Student: The target is a helix-turn-helix type 11 domain-containing protein from Pseudomonadota: MEFEVNEYGVPQYPRSDARKLLVLLAAIDCLEKPTLVTLTRFTGQNKGTINADVERLREQFGVQIDKEGAVYSIRSWGEVLKKGGVKKCLRG

The starting design is a 93-residue minibinder: SKEEEEDAESDLEYLSAEARRFAREVDSEPRRFRRRLRKVRKALRQLAREARGMRTPVGRRVAIEARKYLGRVRAIRRRLGIPDDEDDEDDEQ

This is the structural model for those sequences.
């Protein structure tokens, strides 16, 4: 069973699918300037949920996500998630 | 909040630049811009609504500027003859 992809090839997972959260994390890593509007454009995810999902990544997975002004960055992936595996979520 | 204002200013900068690029590119590939114009229009509407809800001088300025560019995007769509129902078609999904 394959989910729809957007114009960037990013899978459009429903809110109940944990991969939606991992797609967001992978987008923060791979975009040159990850901001609310660029993240929503690239992932197709709702702008209103991004802040909450970033907090979930911080609190539940230990990912150290910085925000300098409007720009997100990953300072540390922590000890739970592996970067290589998470980035595979961008391809479905 | 300060974070919300910084995000709104960043979004405005991105969306206004995108709208200006459309004005420069409209005659070269008009049909390829149809989906992108819809996305910019929706994003500017959302930004204006959110910025007005902040009830701050920065939020009011962002809302005013977002509505200005929203008007320019609508004018570009009219120049291209894009039917309003094409946007409704995307919204039904």
């Amino acid at each position: 069973m394959e989910f729809e992809v957007n114009e960037y090839g990013v899978p459009q997972y429903p809110r109940s699918d944990a991969r939606k959260l991992l797609v967001l994390l992978a987008a923060i890593d791979c975009l040159e300037k990850p901001t609310l509007v660029t993240l929503t454009r690239f992932t197709g995810q709702n702008k209103g949920t991004i802040n909450a999902d970033v907090e979930r990544l911080r609190e539940q997975f230990g990912v150290q996500i910085d925000k300098e002004g409007a720009v997100y960055s990953i300072r540390s992936w922590g000890e739970v998630l592996k970067k290589g595996g998470v980035k595979k979520c961008l391809r479905g | 909040s300060k974070e919300e204002e910084e995000d709104a200013e960043s979004d405005l900068e991105y969306l206004s630049a995108e709208a200006r690029r459309f004005a420069r590119e409209v005659d070269s590939e008009p049909r390829r811009f149809r989906r992108r114009l819809r996305k910019v229009r929706k994003a500017l509407r959302q930004l204006a609504r959110e910025a007005r809800g902040m009830r701050t001088p920065v939020g009011r300025r962002v809302a005013i500027e977002a509505r200005k560019y929203l008007g320019r995007v609508r004018a570009i769509r009219r120049r291209l003859g894009i039917p309003d129902d094409e946007d409704d078609e995307d919204d039904e999904q």

How does it sit?

Tutor: Its first helix lies across the target's Leu36, Val37 and Thr38. Charged residues on its first two helices pair with the target's Glu7, Arg41, Lys47 and Lys67. All structures and binding changes here are computed predictions, not observations.

Student: The binder's Tyr14 rests against the target's Val37 and Thr38. Does phenylalanine in place of Tyr14 gain or lose affinity?

Tutor: It loses much of its predicted affinity, and no reliable pose emerges. Only the hydroxyl is removed, so that group probably matters. The starting design remains the parent, our best so far.

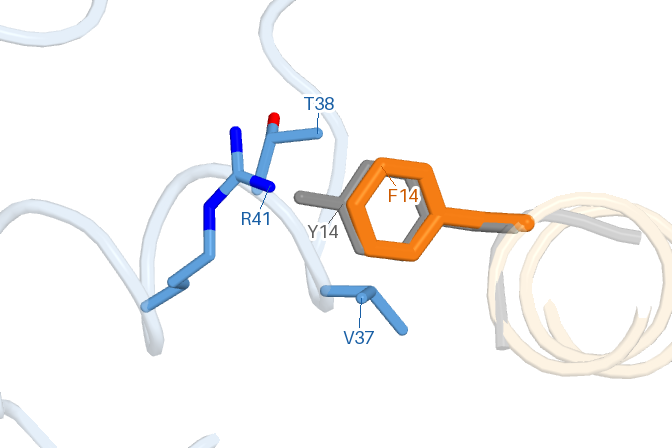
Phenylalanine (orange) in place of Tyr14 (gray), with the target's Val37, Thr38 and Arg41 (blue). Only one of the repeated predictions is pictured each time, with dashes for its possible hydrogen bonds; only those that persist from model to model count as bonds in the text.

Student: Glu50 forms a salt bridge with the target's Lys47. Would methionine in its place loosen the hold?

Tutor: Yes, the modelled hold loosens greatly, leaving the placement uncertain. Neutral methionine presumably cannot replace the charge pair.

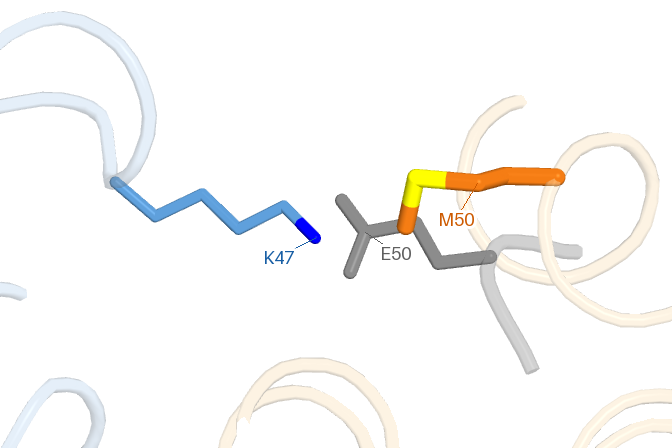
Methionine in place of Glu50, with the target's Lys47.

Student: Asp11 touches the target's Val37, hydrogen-bonds to its backbone and pairs with Lys47. With glutamate in place of Asp11, would binding remain the same?

Tutor: No, predicted binding falls sharply, with no dependable pose. The charge survives, but the extra carbon may misalign the carboxylate.

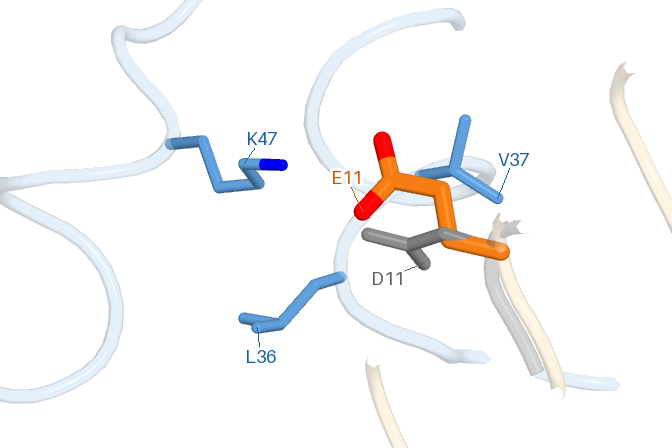
Glutamate in place of Asp11, overlaid on the parent's pose by the target's Leu36, Val37 and Lys47.

Student: Back at the ring against the target's Val37 and Thr38, is tryptophan in place of Tyr14 better, worse or a tie?

Tutor: Far worse in the prediction, with no settled pose. As phenylalanine also fails, an aromatic ring alone seems insufficient.

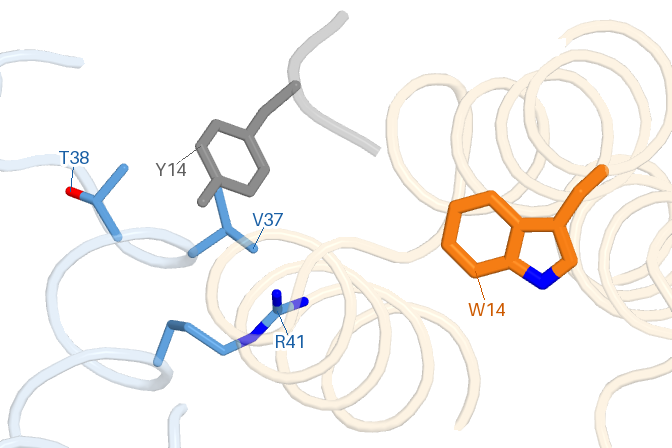
Tryptophan in place of Tyr14, with the target's Val37, Thr38 and Arg41.

Student: Asp88, on the fourth helix, has no lasting target contact. Does glutamate in its place gain or lose affinity?

Tutor: Neither; computed affinity is about the same, and the parent stays. Glutamate makes no regular contact either, which is probably why.

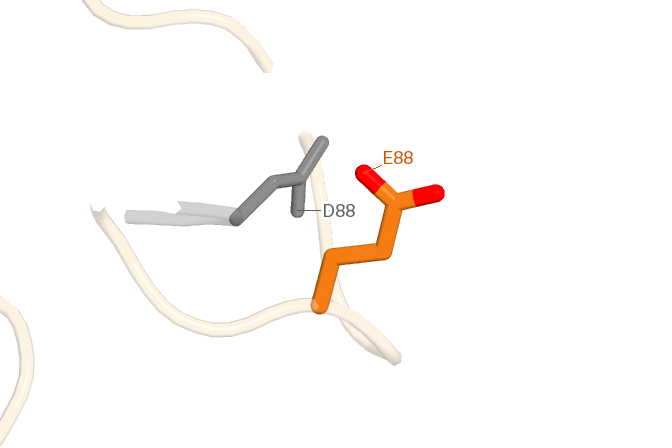
Glutamate in place of Asp88, with no target residue nearby.

Student: Would leucine in place of Asp11, the partner of the target's Val37 and Lys47, loosen the hold?

Tutor: Yes, it is expected to loosen severely, and no convincing pose appears. Leucine's side chain offers neither hydrogen bond nor charge, so the site likely needs a short acid.

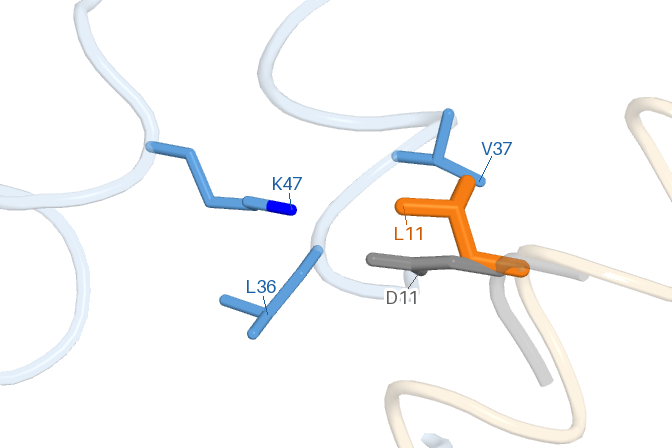
Leucine in place of Asp11, overlaid on the parent's pose by the target's Leu36, Val37 and Lys47.

Student: Asp7 meets the target's Leu36 and pairs with Lys67. With leucine in place of Asp7, would binding remain the same?

Tutor: No, modelled binding drops steeply, and the pose is unresolved. Added hydrophobic surface apparently cannot repay the lost salt bridge.

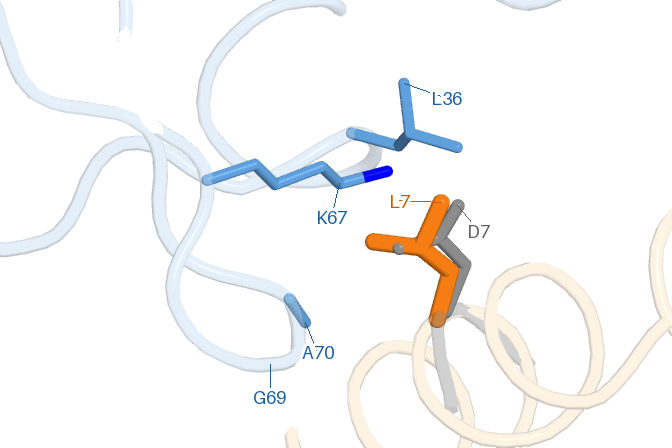
Leucine in place of Asp7, overlaid on the parent's pose by the target's Leu36 and Lys67.

Student: At that same contact, is glutamine in place of Asp7 better, worse or a tie?

Tutor: This mutant is predicted to be far worse, again without a trustworthy pose. Both neutral replacements fail, suggesting that the charge matters.

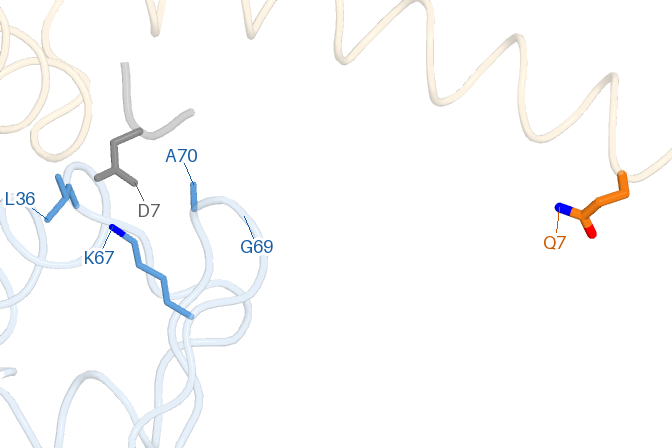
Glutamine in place of Asp7, overlaid on the parent's pose by the target's Leu36 and Lys67.

Student: The binder's Arg36, on the second helix, has no consistent target contact. Does glutamine in its place gain or lose affinity?

Tutor: It gains predicted affinity and becomes the parent. Glutamine has no consistent partner either, so the contacts do not explain the gain.

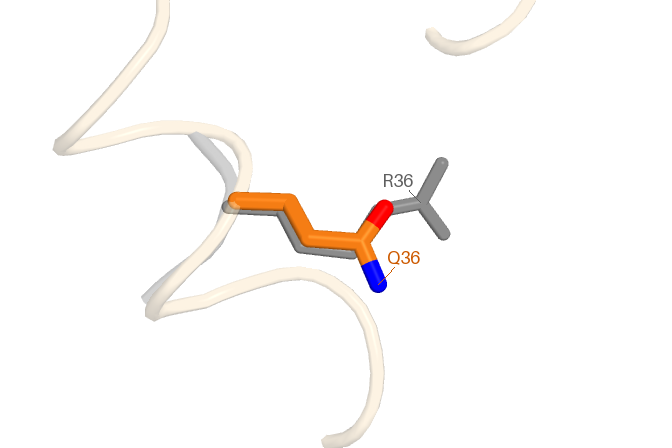
Glutamine in place of Arg36, with no target residue nearby.

Student: Ala43 only grazes the target's Arg41. Would glutamine in place of Ala43 loosen the hold?

Tutor: No, the computed hold tightens, and the mutation is kept. The longer, polar side chain hydrogen-bonds to Arg41, a likely source of the gain.

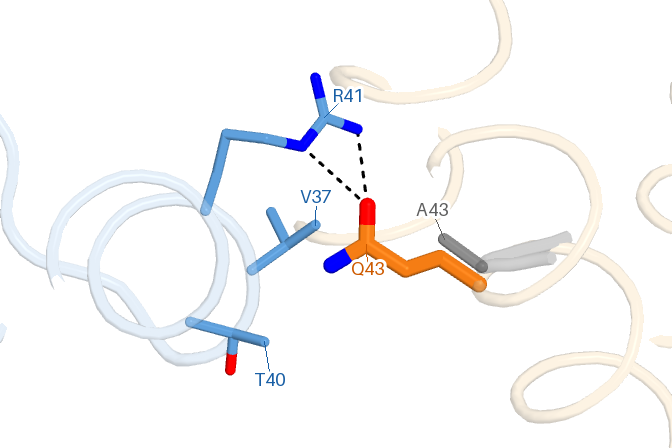
Glutamine in place of Ala43, with the target's Val37, Thr40 and Arg41.

Student: Ser10 lightly brushes the target's Thr35 and Ala70. With histidine in its place, would binding remain the same?

Tutor: No, predicted binding decreases greatly. Histidine presses against both loop residues, and the binder's Arg35 adds packing against the target's Glu7, but Asp11 loses its hydrogen bond to the target's Val37 backbone. The bulky ring may nudge that anchor out of position.

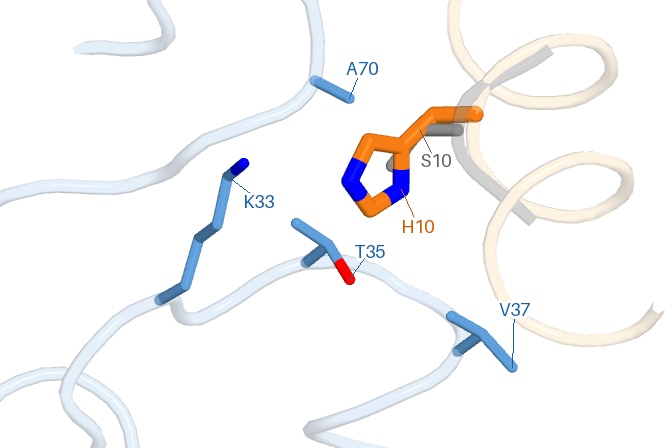
Histidine in place of Ser10, with the target's Lys33, Thr35, Val37 and Ala70.

Student: Gln43 now hydrogen-bonds to the target's Arg41. Is glutamate in place of Gln43 better, worse or a tie?

Tutor: A predicted tie, so glutamine stays. A salt bridge replaces the hydrogen bond, suggesting that either polar link serves about equally.

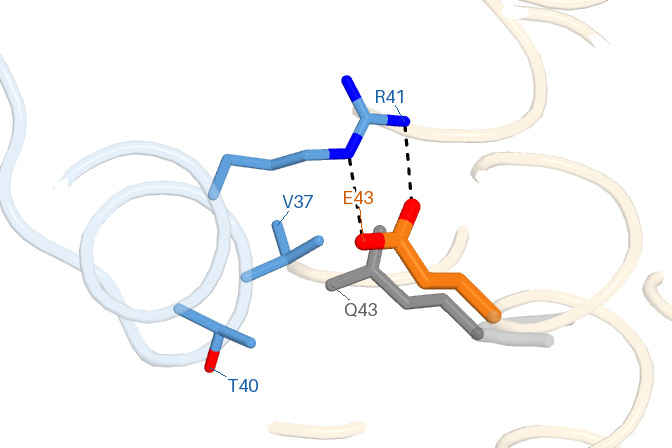
Glutamate in place of Gln43, with the target's Val37, Thr40 and Arg41.

Student: Glu18 forms a salt bridge with that same arginine. Does tyrosine in place of Glu18 gain or lose affinity?

Tutor: It loses a great deal of computed affinity and has no clear pose. Arg41 probably needs a negative partner here.

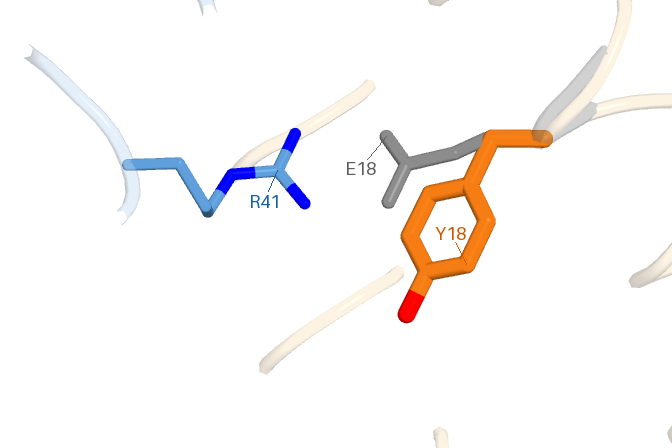
Tyrosine in place of Glu18, overlaid on the parent's pose by the target's Arg41.

Student: Lys39 pairs with the target's Glu7 and lies against Arg41. Would phenylalanine in its place loosen the hold?

Tutor: No, the modelled hold tightens, making this the parent. The ring gives up the salt bridge but covers the target's Val37, Thr40 and Arg41. That arginine gains hydrogen bonds from the binder's Tyr14 and Gln36, loses the one from Gln43, and sits near the binder's like-charged Arg21. The added packing and bonds plausibly outweigh those costs.

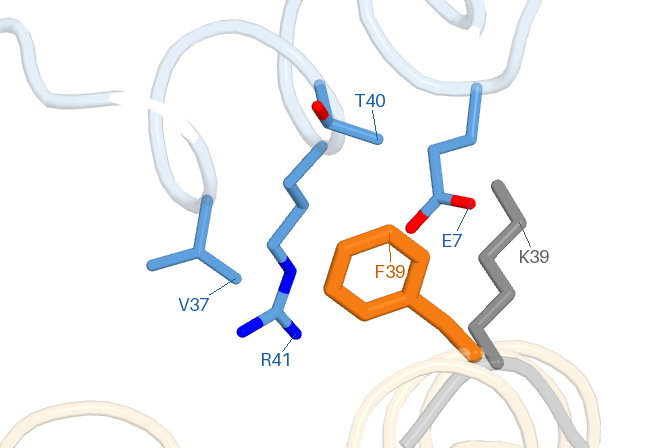
Phenylalanine in place of Lys39, with the target's Glu7, Val37, Thr40 and Arg41.

Student: With glutamate in place of Phe39, over that Val37, Thr40 and Arg41 patch, would binding remain the same?

Tutor: No, it is predicted to decrease. Glutamate touches only Arg41, which loses its bonds to Tyr14 and Gln36. The patch seems to prefer a broad nonpolar face to a complementary charge.

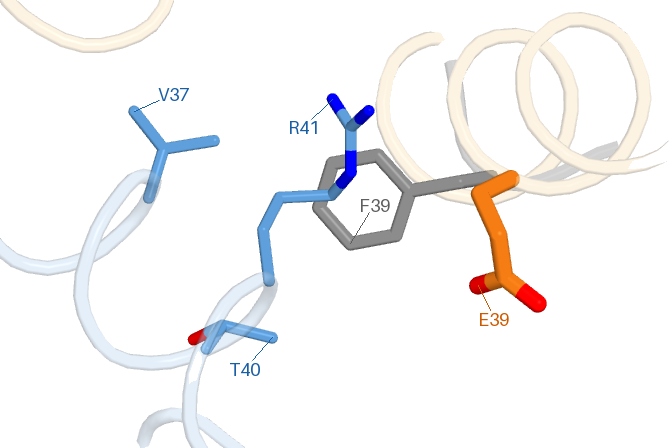
Glutamate in place of Phe39, with the target's Val37, Thr40 and Arg41.

Student: Tyr14 now contacts the target's Val37, Thr38 and Arg41, hydrogen-bonding to the last. In this parent, is phenylalanine in place of Tyr14 better, worse or a tie?

Tutor: Far worse, as modelled. The ring keeps its packing, but Arg41 loses its bonds to both this position and Gln36. The hydroxyl may help hold the arginine in place.

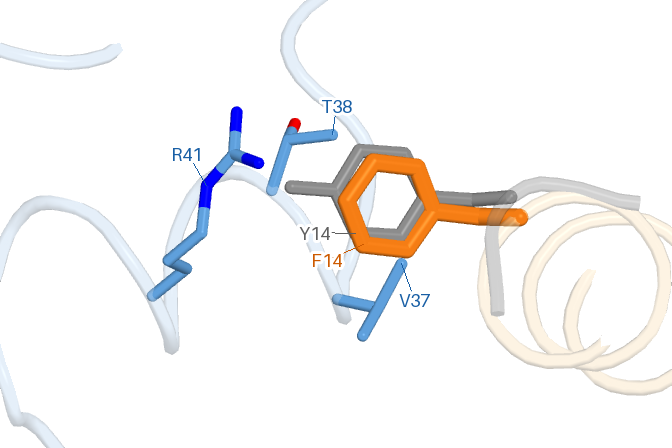
Phenylalanine in place of Tyr14, with the target's Val37, Thr38 and Arg41.

Student: Phe39 still covers the target's Val37, Thr40 and Arg41. Does threonine in its place gain or lose affinity?

Tutor: It loses predicted affinity. Threonine reaches only Arg41, which regains its bond to Gln43 but loses those to Tyr14 and Gln36. It is probably too small to span the patch.

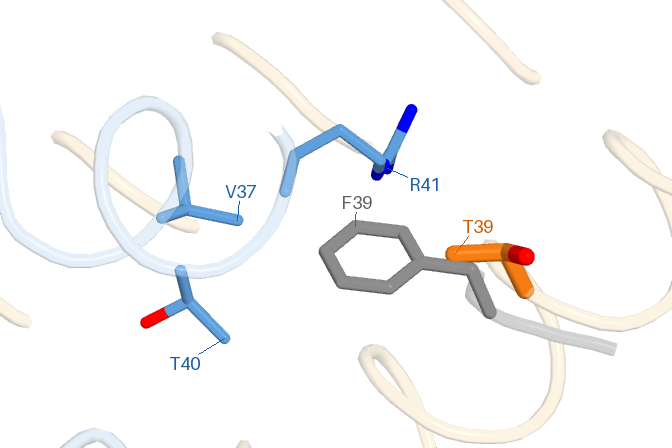
Threonine in place of Phe39, with the target's Val37, Thr40 and Arg41.

Student: Which design ranks best overall?

Tutor: The one with glutamine in place of both Arg36 and Ala43, and phenylalanine in place of Lys39. It is predicted to bind far better than the start, with a confidently modelled interface: SKEEEEDAESDLEYLSAEARRFAREVDSEPRRFRRQLRFVRKQLRQLAREARGMRTPVGRRVAIEARKYLGRVRAIRRRLGIPDDEDDEDDEQ

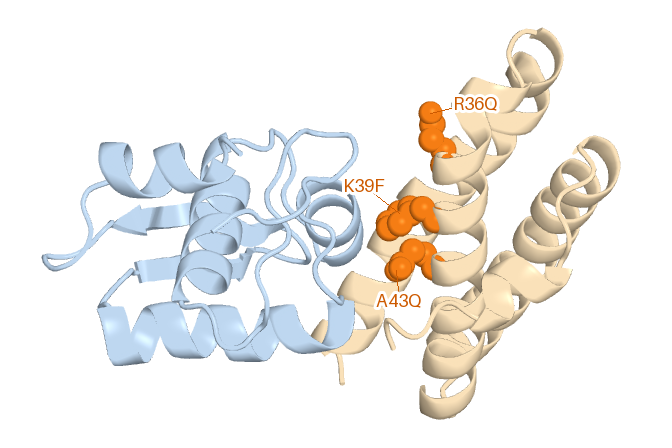
The final complex, with the target pale blue, the binder pale orange and the mutated side chains as orange spheres.

Student: What does this target want from a binder?

Tutor: The predictions favor acids facing its positive residues: Asp7 for Lys67, Glu18 for Arg41, Glu50 for Lys47, and the short Asp11 for both Lys47 and the Val37 backbone. Around the target's Val37 and Arg41, they favor Tyr14 with its hydroxyl and a broad hydrophobic ring at binder position 39. Glutamine is preferred to arginine at 36. Glutamine or glutamate suits 43, though that comparison predates Phe39.

They disfavor neutralizing those four acids, lengthening Asp11, exchanging Tyr14 for another aromatic residue, crowding position 10, or putting a small or charged side chain at 39.